The target is an arrestin-like N-terminal domain-containing protein from Hyphomicrobiales.

Target sequence: MQTVRFKAGDTLSFVGQVNVADGVQWAGRGKIRKSDGTQVADLDVSLTGDLQKWVVIEKAASETAFWPNPATPGASVELFFDYELYDPLGDTVLSSETVRVIVEYDPTRG

Starting minibinder sequence: GLSSSSSLEFEKEGETITLEDGPEVLAEDEDNVTVRIKSKNFKRLLDFASRKGISMNAYLYDDEWIVEAPKSTIRITKN

Predicted complex (target, then binder):
């Protein structure tokens, strides 16, 4: 399981490699949740690239500022996101593995 | 280890992109290297990797990009 570090109140931006069929107008959707499964937010998911394609997972700082975050220096909170790429004109859905997000204390936003 | 005068090269099929000014190797395991690079260099790297079929994963942290890529694609050059 891939792990990324993050400070609540910053822009979330993740770029991952994907291998998907050419000629499909892939759409994306994603969710970030707590360890107990409680949804925190939807994530913005897009696809880009050429020979190697990328999924791009994003959320603006103004929204991440309200996410679960640690109250004290040195503490952290875990969140988990996954995403799906789907064909709006067909039945195909491709699901990601889960990414663990370690949310660190940020005294300037905290 | 940190290297203040090093550059990093990503290579595929005889073509290279060189990242200068500030790239830093953060970690290395059996298959991959993790590097920290500035956003301007990440945009260049992403375009190169897309065109050449270089796999990677990356995320934004403290206004810089943390990139994990295969060892076979990376060479550290001291300047």
């Amino acid at each position: 399981m891939q792990t990324v570090r993050f400070k609540a109140g910053d822009t979330l931006s993740f770029v991952g490699q994907v291998n998907v069929a050419d000629g499909v107008q892939w759409a994306g959707r994603g969710k970030i949740r707590k360890s107990d499964g409680t949804q925190v937010a939807d994530l913005d998911v897009s696809l880009t690239g050429d020979l190697q394609k990328w999924v791009v997972i994003e959320k603006a700082a103004s929204e991440t500022a309200f996410w679960p975050n640690p109250a004290t220096p040195g503490a952290s909170v875990e969140l988990f996101f996954d995403y799906e790429l789907y064909d709006p004109l067909g039945d195909t859905v491709l699901s990601s593995e889960t990414v663990r997000v370690i949310v660190e204390y940020d005294p300037t936003r905290g | 280890g940190l290297s203040s005068s090093s550059s990093l090269e990503f290579e595929k099929e005889g073509e290279t992109i060189t990242l200068e000014d500030g790239p830093e190797v953060l970690a290395e395991d059996e298959d991959n290297v993790t590097v920290r690079i500035k956003s301007k260099n990440f945009k260049r790297l992403l375009d190169f990797a897309s065109r050449k079929g270089i796999s990677m994963n990356a995320y934004l942290y403290d206004d810089e990009w943390i990139v994990e890529a295969p060892k076979s694609t990376i060479r550290i050059t001291k300047n």

All structures and binding outcomes here are computed predictions, with no affinity measurements behind them.

## Trial 1: Position 56

The binder's loop residue Met56 rests against target Trp54 and hydrogen-bonds through its backbone to target Gln17. What does M56K do?

Result: Predicted affinity decreases sharply, and the swap is dropped. Lys56 only grazes the target, and the bonds to Gln17 disappear. A charged side chain is probably a poor substitute for a greasy one beside the tryptophan ring.

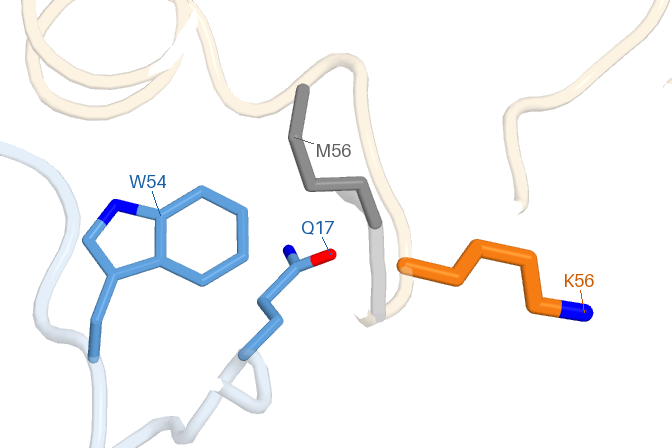
M56K beside target Gln17 and Trp54, with the old side chain gray, the new one orange and target residues blue. The close-ups each come from a single predicted structure, whose polar contacts are dashed; the discussion ignores those that don't recur across predictions.

## Trial 2: Positions 49, 55 and 61

On the binder, helix residue Ala49 touches target Trp54, loop residue Ser55 hydrogen-bonds to target Gln17, and strand residue Tyr61 lies against target Arg5, Phe6, Lys7 and Glu104. How does A49Q+S55N+Y61Q fare?

Result: The modelled interface deteriorates badly, and no reliable binding arrangement emerges. Losing the broad ring at 61 may contribute, but the swaps cannot be judged separately.

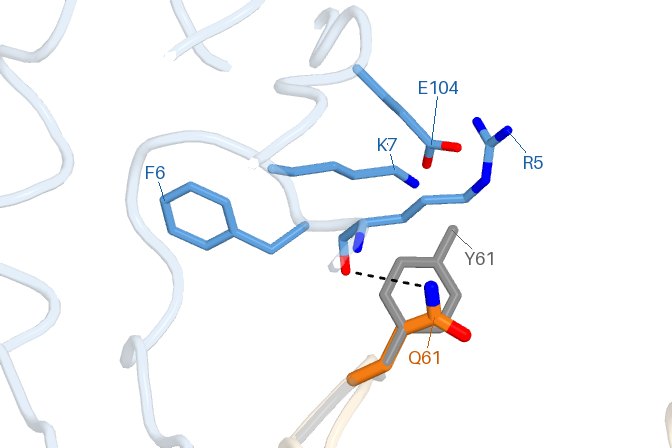
Y61Q with target Arg5, Phe6, Lys7 and Glu104.

## Trial 3: Positions 50, 55 and 61

The binder's helix residue Ser50 hydrogen-bonds to the target backbone at Asp50, Leu51 and Gln52. What if S50K+S55T+Y61E replaces it, along with the Gln17 contact at 55 and the ring at 61?

Result: This is expected to be a much weaker binder, with no dependable placement on the target. Lysine may be too long for serine's niche, and Glu61 could repel target Glu104.

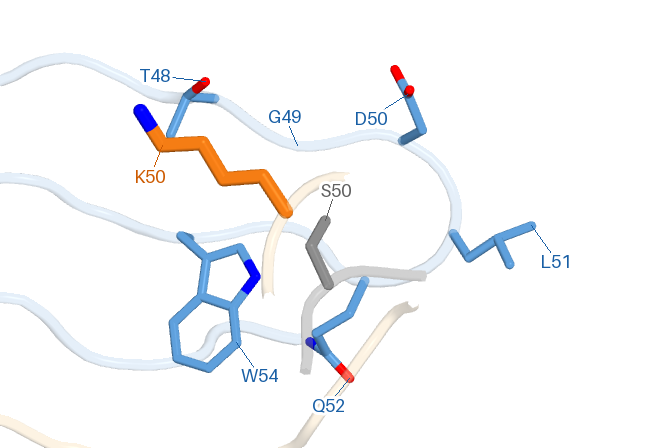
S50K with target Thr48, Gly49, Asp50, Leu51, Gln52 and Trp54.

## Trial 4: Positions 55, 57 and 59

Binder Ser55 and Asn57 both hydrogen-bond to target Gln17, while Tyr59, on the same binder strand as Asn57, covers target Val4, Arg5 and Phe14. What comes of S55Y+N57L+Y59T?

Result: The modelled interaction gets far weaker. All the new side chains touch the target, but the hydrogen bonds to Gln17 vanish, including those from binder Met56, and Thr59 misses Arg5. The new packing apparently cannot make up for these losses.

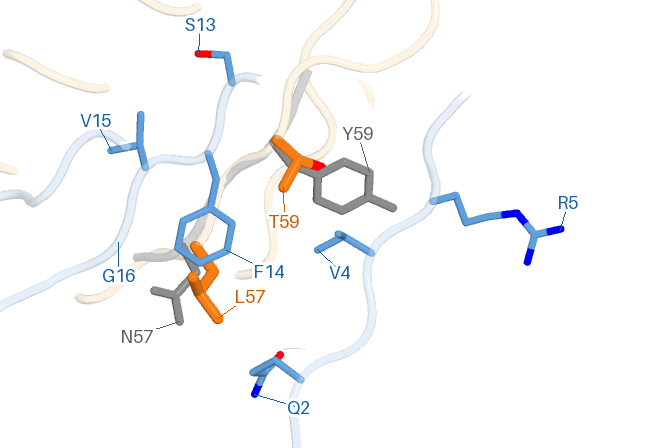
Y59T and N57L with target Gln2, Val4, Arg5 and Ser13 through Gly16.

## Trial 5: Positions 42, 46 and 59

The binder's helix sets Phe42 against target Val15 and Leu46 against target Trp54, while Tyr59 covers Val4, Arg5 and Phe14 on the target. How does F42Y+L46N+Y59G play out?

Result: The combination is predicted to be very harmful, and the complex cannot be modelled with confidence. Two hydrophobic contacts become more polar and a ring disappears, so several causes are plausible.

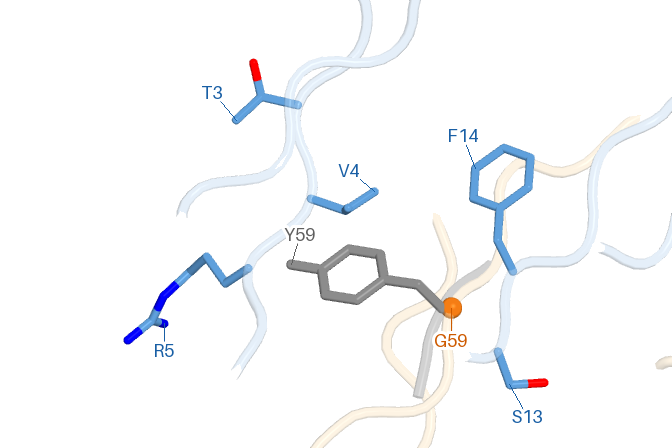
Y59G laid onto the earlier design's pose, with target Thr3, Val4, Arg5, Ser13 and Phe14.

## Trial 6: Position 46

Binder Leu46 presses against target Trp54. What happens with L46D alone?

Result: Predicted affinity decreases steeply, and the binder finds no convincing position. Burying aspartate against an aromatic ring means stripping water from a charge, which is probably too costly here.

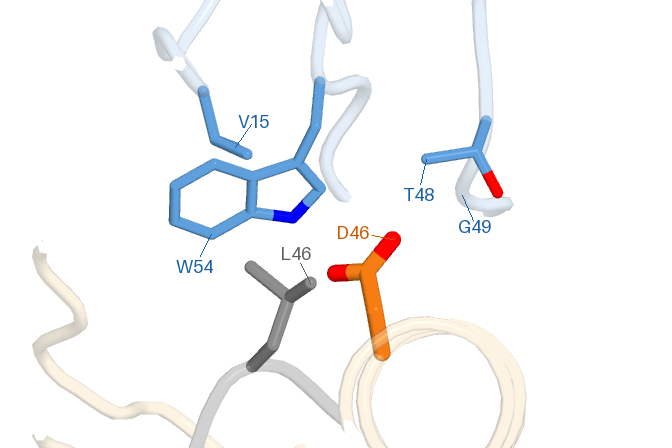
L46D with target Val15, Thr48, Gly49 and Trp54.

## Trial 7: Position 42

Binder Phe42 leans on target Val15. What does the extra hydroxyl of F42Y do by itself?

Result: The modelled interface deteriorates, though less severely than in trial 5. Tyr42 hardly reaches Val15, suggesting that this nonpolar spot accommodates the hydroxyl poorly.

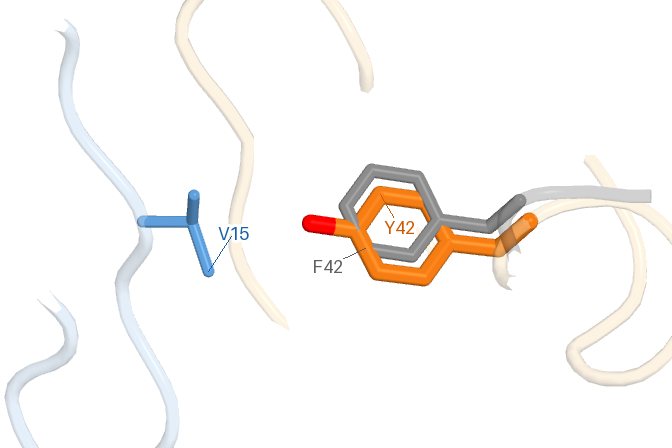
F42Y beside target Val15.

## Trial 8: Positions 51, 58 and 61

The binder's helix residue Arg51 skims target Asp50 and Leu51, Ala58 pairs its backbone with target Val15, and Tyr61 spans target Arg5, Phe6, Lys7 and Glu104. Where does R51M+A58R+Y61P lead?

Result: A far weaker binder is expected, with no trustworthy model of the complex. Proline may distort the binder's strand, and arginine may crowd the paired backbones.

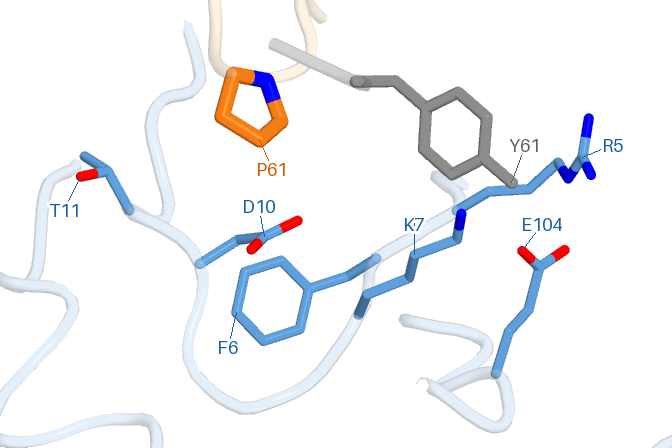
Y61P laid onto the earlier design's pose, with target Arg5, Phe6, Lys7, Asp10, Thr11 and Glu104.

## Trial 9: Position 59

Binder Tyr59 sits on target Val4, Arg5 and Phe14. How does the smaller ring of Y59H compare?

Result: The swap is predicted to be harmless but brings no gain, so the starting sequence remains the best design so far. His59 loses Arg5 while keeping Val4 and Phe14, and a flat ring over that hydrophobic pair may be enough.

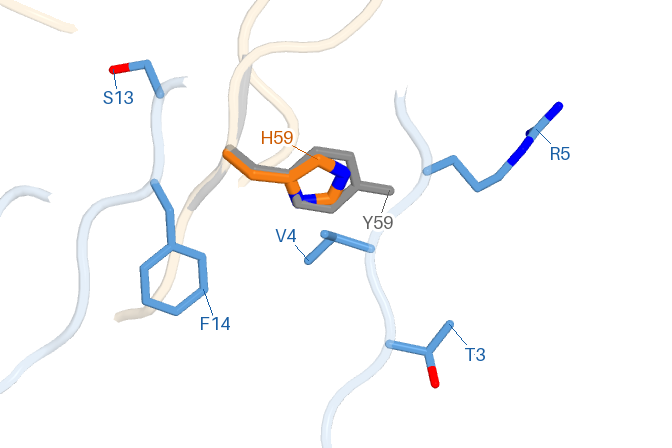
Y59H with target Thr3, Val4, Arg5, Ser13 and Phe14.

## Trial 10: Position 55

Binder Ser55 touches and hydrogen-bonds to target Gln17. What follows when S55G removes its side chain?

Result: The modelled interface improves, and S55G is carried forward. Gly55 scarcely touches the target, but binder Leu46 now reaches target Val15, while binder Leu60 loses target Thr11. Glycine allows backbone angles that other residues resist, which may help the loop settle.

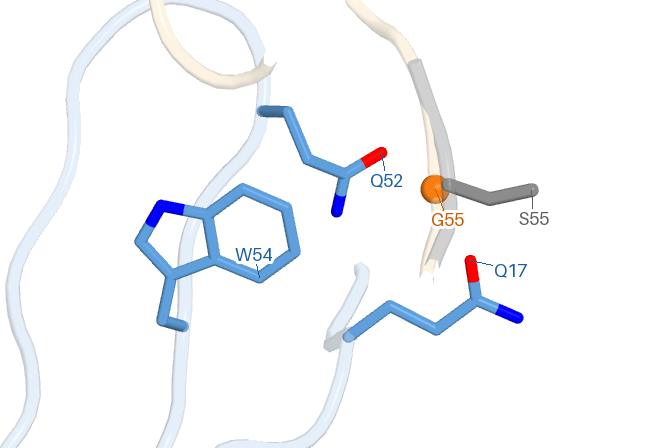
S55G with target Gln17, Gln52 and Trp54.

## Trial 11: Position 56

Now next to Gly55, binder Met56 still contacts target Trp54 and Gln17. What is the effect of M56R?

Result: The modelled interaction gets much weaker, so methionine stays. Arg56 keeps the backbone pairing with Gln17 but no longer lies against Trp54. Binder Ser50 and Asn57 gain hydrogen bonds to target Trp54 and Gln2, respectively, while Ser50 loses others. As with lysine, positive charge seems ill suited here.

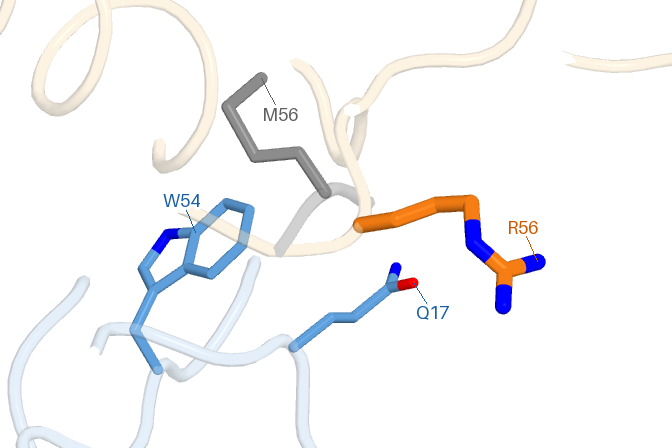
M56R beside target Gln17 and Trp54.

## Trial 12: Positions 6, 30 and 56

The binder's strand residue Ser6 and loop residue Glu30 make no lasting target contact, whereas Met56 meets target Trp54 and Gln17. What does S6Y+E30K+M56F bring?

Result: Predicted affinity increases, and all three swaps join S55G in the best design so far. Phe56 keeps both the Trp54 contact and the Gln17 backbone pairing. Ring-against-ring packing is a plausible reason, since Tyr6 and Lys30 stay off the interface, but no variant isolates it. Binder Ser50 and Asn57 gain the same hydrogen bonds as in trial 11, so those alone cannot explain the gain.

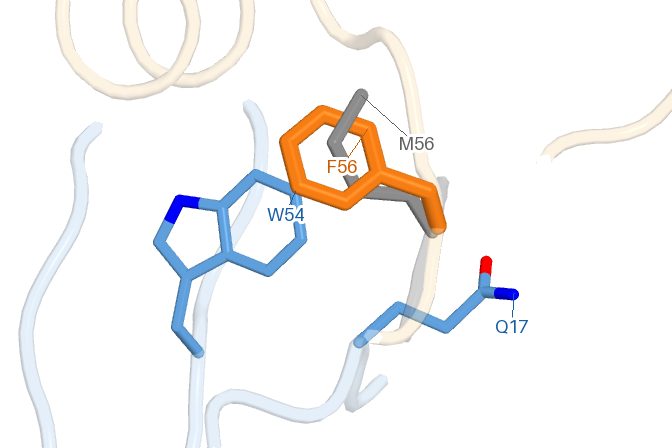
M56F beside target Gln17 and Trp54.

## Trial 13: Positions 46, 56 and 57

Binder Leu46 and Phe56 both touch target Trp54, and Asn57 contacts target Gln2, Phe14 and Gln17. How does L46S+F56W+N57D perform?

Result: The modelled interface deteriorates greatly. Trp56 still meets the target's tryptophan, but Ser46 hardly does. Asp57 loses Phe14 and the hydrogen bond to Gln2, and binder Phe42 leaves target Val15. Thinner hydrophobic packing may be responsible, though no single swap can be blamed.

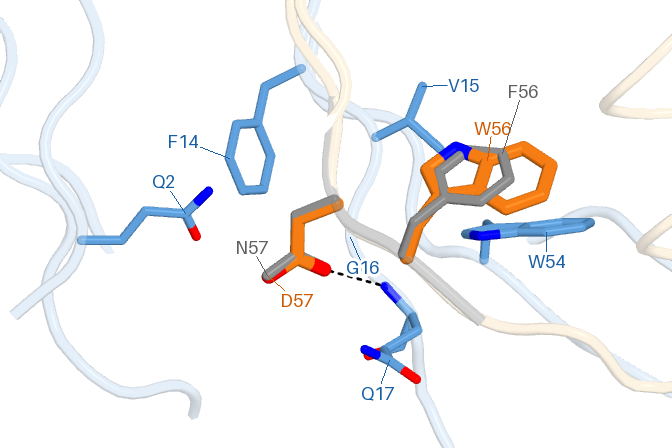
N57D and F56W with target Gln2, Phe14 through Gln17, and Trp54.

## Trial 14: Positions 46, 54 and 55

Binder Leu46 rests on target Trp54, while the binder's loop residues Ile54 and Gly55 only brush the target. What does L46Y+I54P+G55Y change?

Result: These swaps are predicted to be very harmful together. Tyr46 still contacts Trp54, and both new loop residues hydrogen-bond to target Gln17 through their backbones. However, binder Phe42 loses target Val15, and binder Ser50 loses its backbone bonds to target Leu51 and Gln52. Added bulk and a stiffer loop may displace the helix.

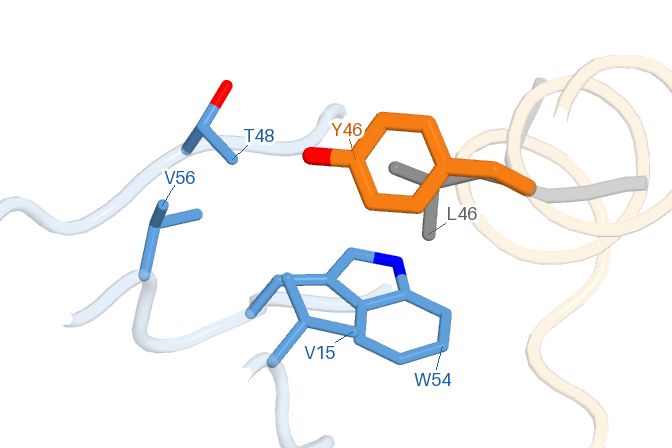
L46Y with target Val15, Thr48, Trp54 and Val56.

## Trial 15: Position 56

Binder Phe56 lies against target Trp54 and pairs with the backbone of target Gln17. Does the hydroxyl of F56Y matter?

Result: The variant is expected to be a weaker binder, so phenylalanine stays. Tyr56 keeps both contacts and adds a backbone hydrogen bond to Trp54, while binder Ser50 trades its bond to Trp54 for one to target Asp50. These contacts offer no clear explanation, though the site may prefer a wholly nonpolar side chain.

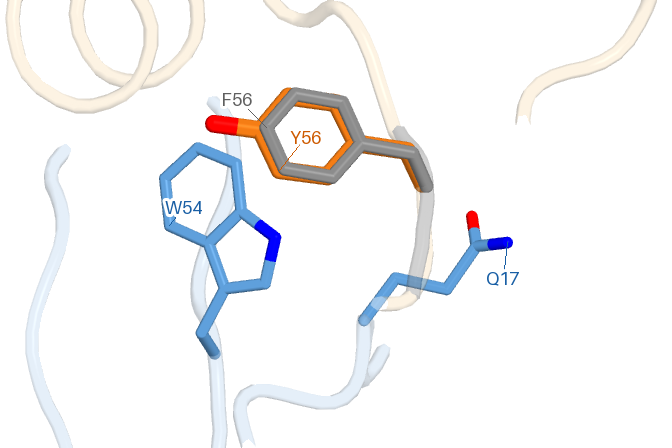
F56Y beside target Gln17 and Trp54.

## Trial 16: Position 61

Binder Tyr61 hydrogen-bonds to target Arg5 and Glu104 and packs against them, along with Phe6 and Lys7. What happens when Y61F removes the hydroxyl?

Result: Predicted affinity is essentially unchanged, and tyrosine is retained. Phe61 loses the hydrogen bonds but keeps the packing, suggesting that the ring does most of the work.

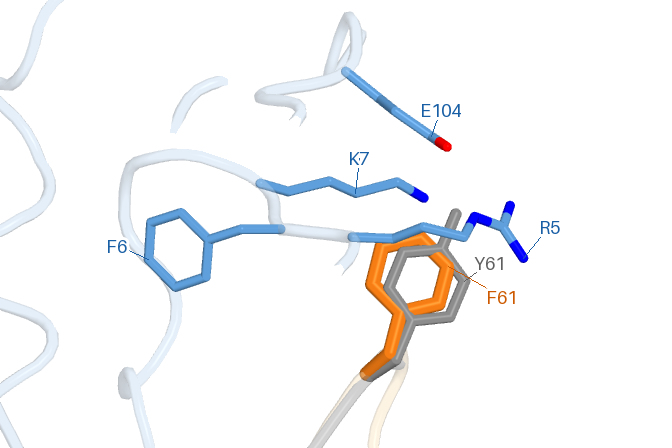
Y61F with target Arg5, Phe6, Lys7 and Glu104.

## What the target wants

The best design overall comes from trial 12. It carries S6Y+E30K+S55G+M56F and is expected to be a much stronger binder than the starting sequence.

Final sequence: GLSSSYSLEFEKEGETITLEDGPEVLAEDKDNVTVRIKSKNFKRLLDFASRKGIGFNAYLYDDEWIVEAPKSTIRITKN

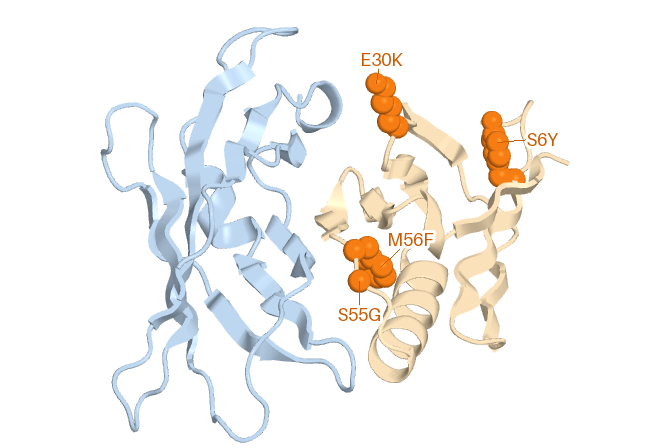
The final complex, with the target pale blue, the binder pale orange and side chains that differ from the start as orange spheres.

The predictions favor nonpolar cover for target Trp54 and Val15, supplied by binder Phe42, Leu46, Ala49 and Phe56. They disfavor negative charge at 46, positive charge at 56, and a hydroxyl on either phenylalanine. Glycine is preferred to serine at 55, and the small Ser50 holds the helix against the target's loop in the model, though it is never swapped alone.

The binder's backbone at 56, 58 and 60 pairs with target Gln17, Val15 and Ser13, with Asn57 adding hydrogen bonds alongside. Binder Asp62 forms a salt bridge with target Lys7, and binder Trp65 covers target Ser13 and Val15, but neither is tested.

At binder positions 59 and 61, the predictions favor keeping rings: tyrosine or histidine at 59, and tyrosine or phenylalanine at 61. Every design that loses either ring has much lower predicted affinity, although each also carries other swaps.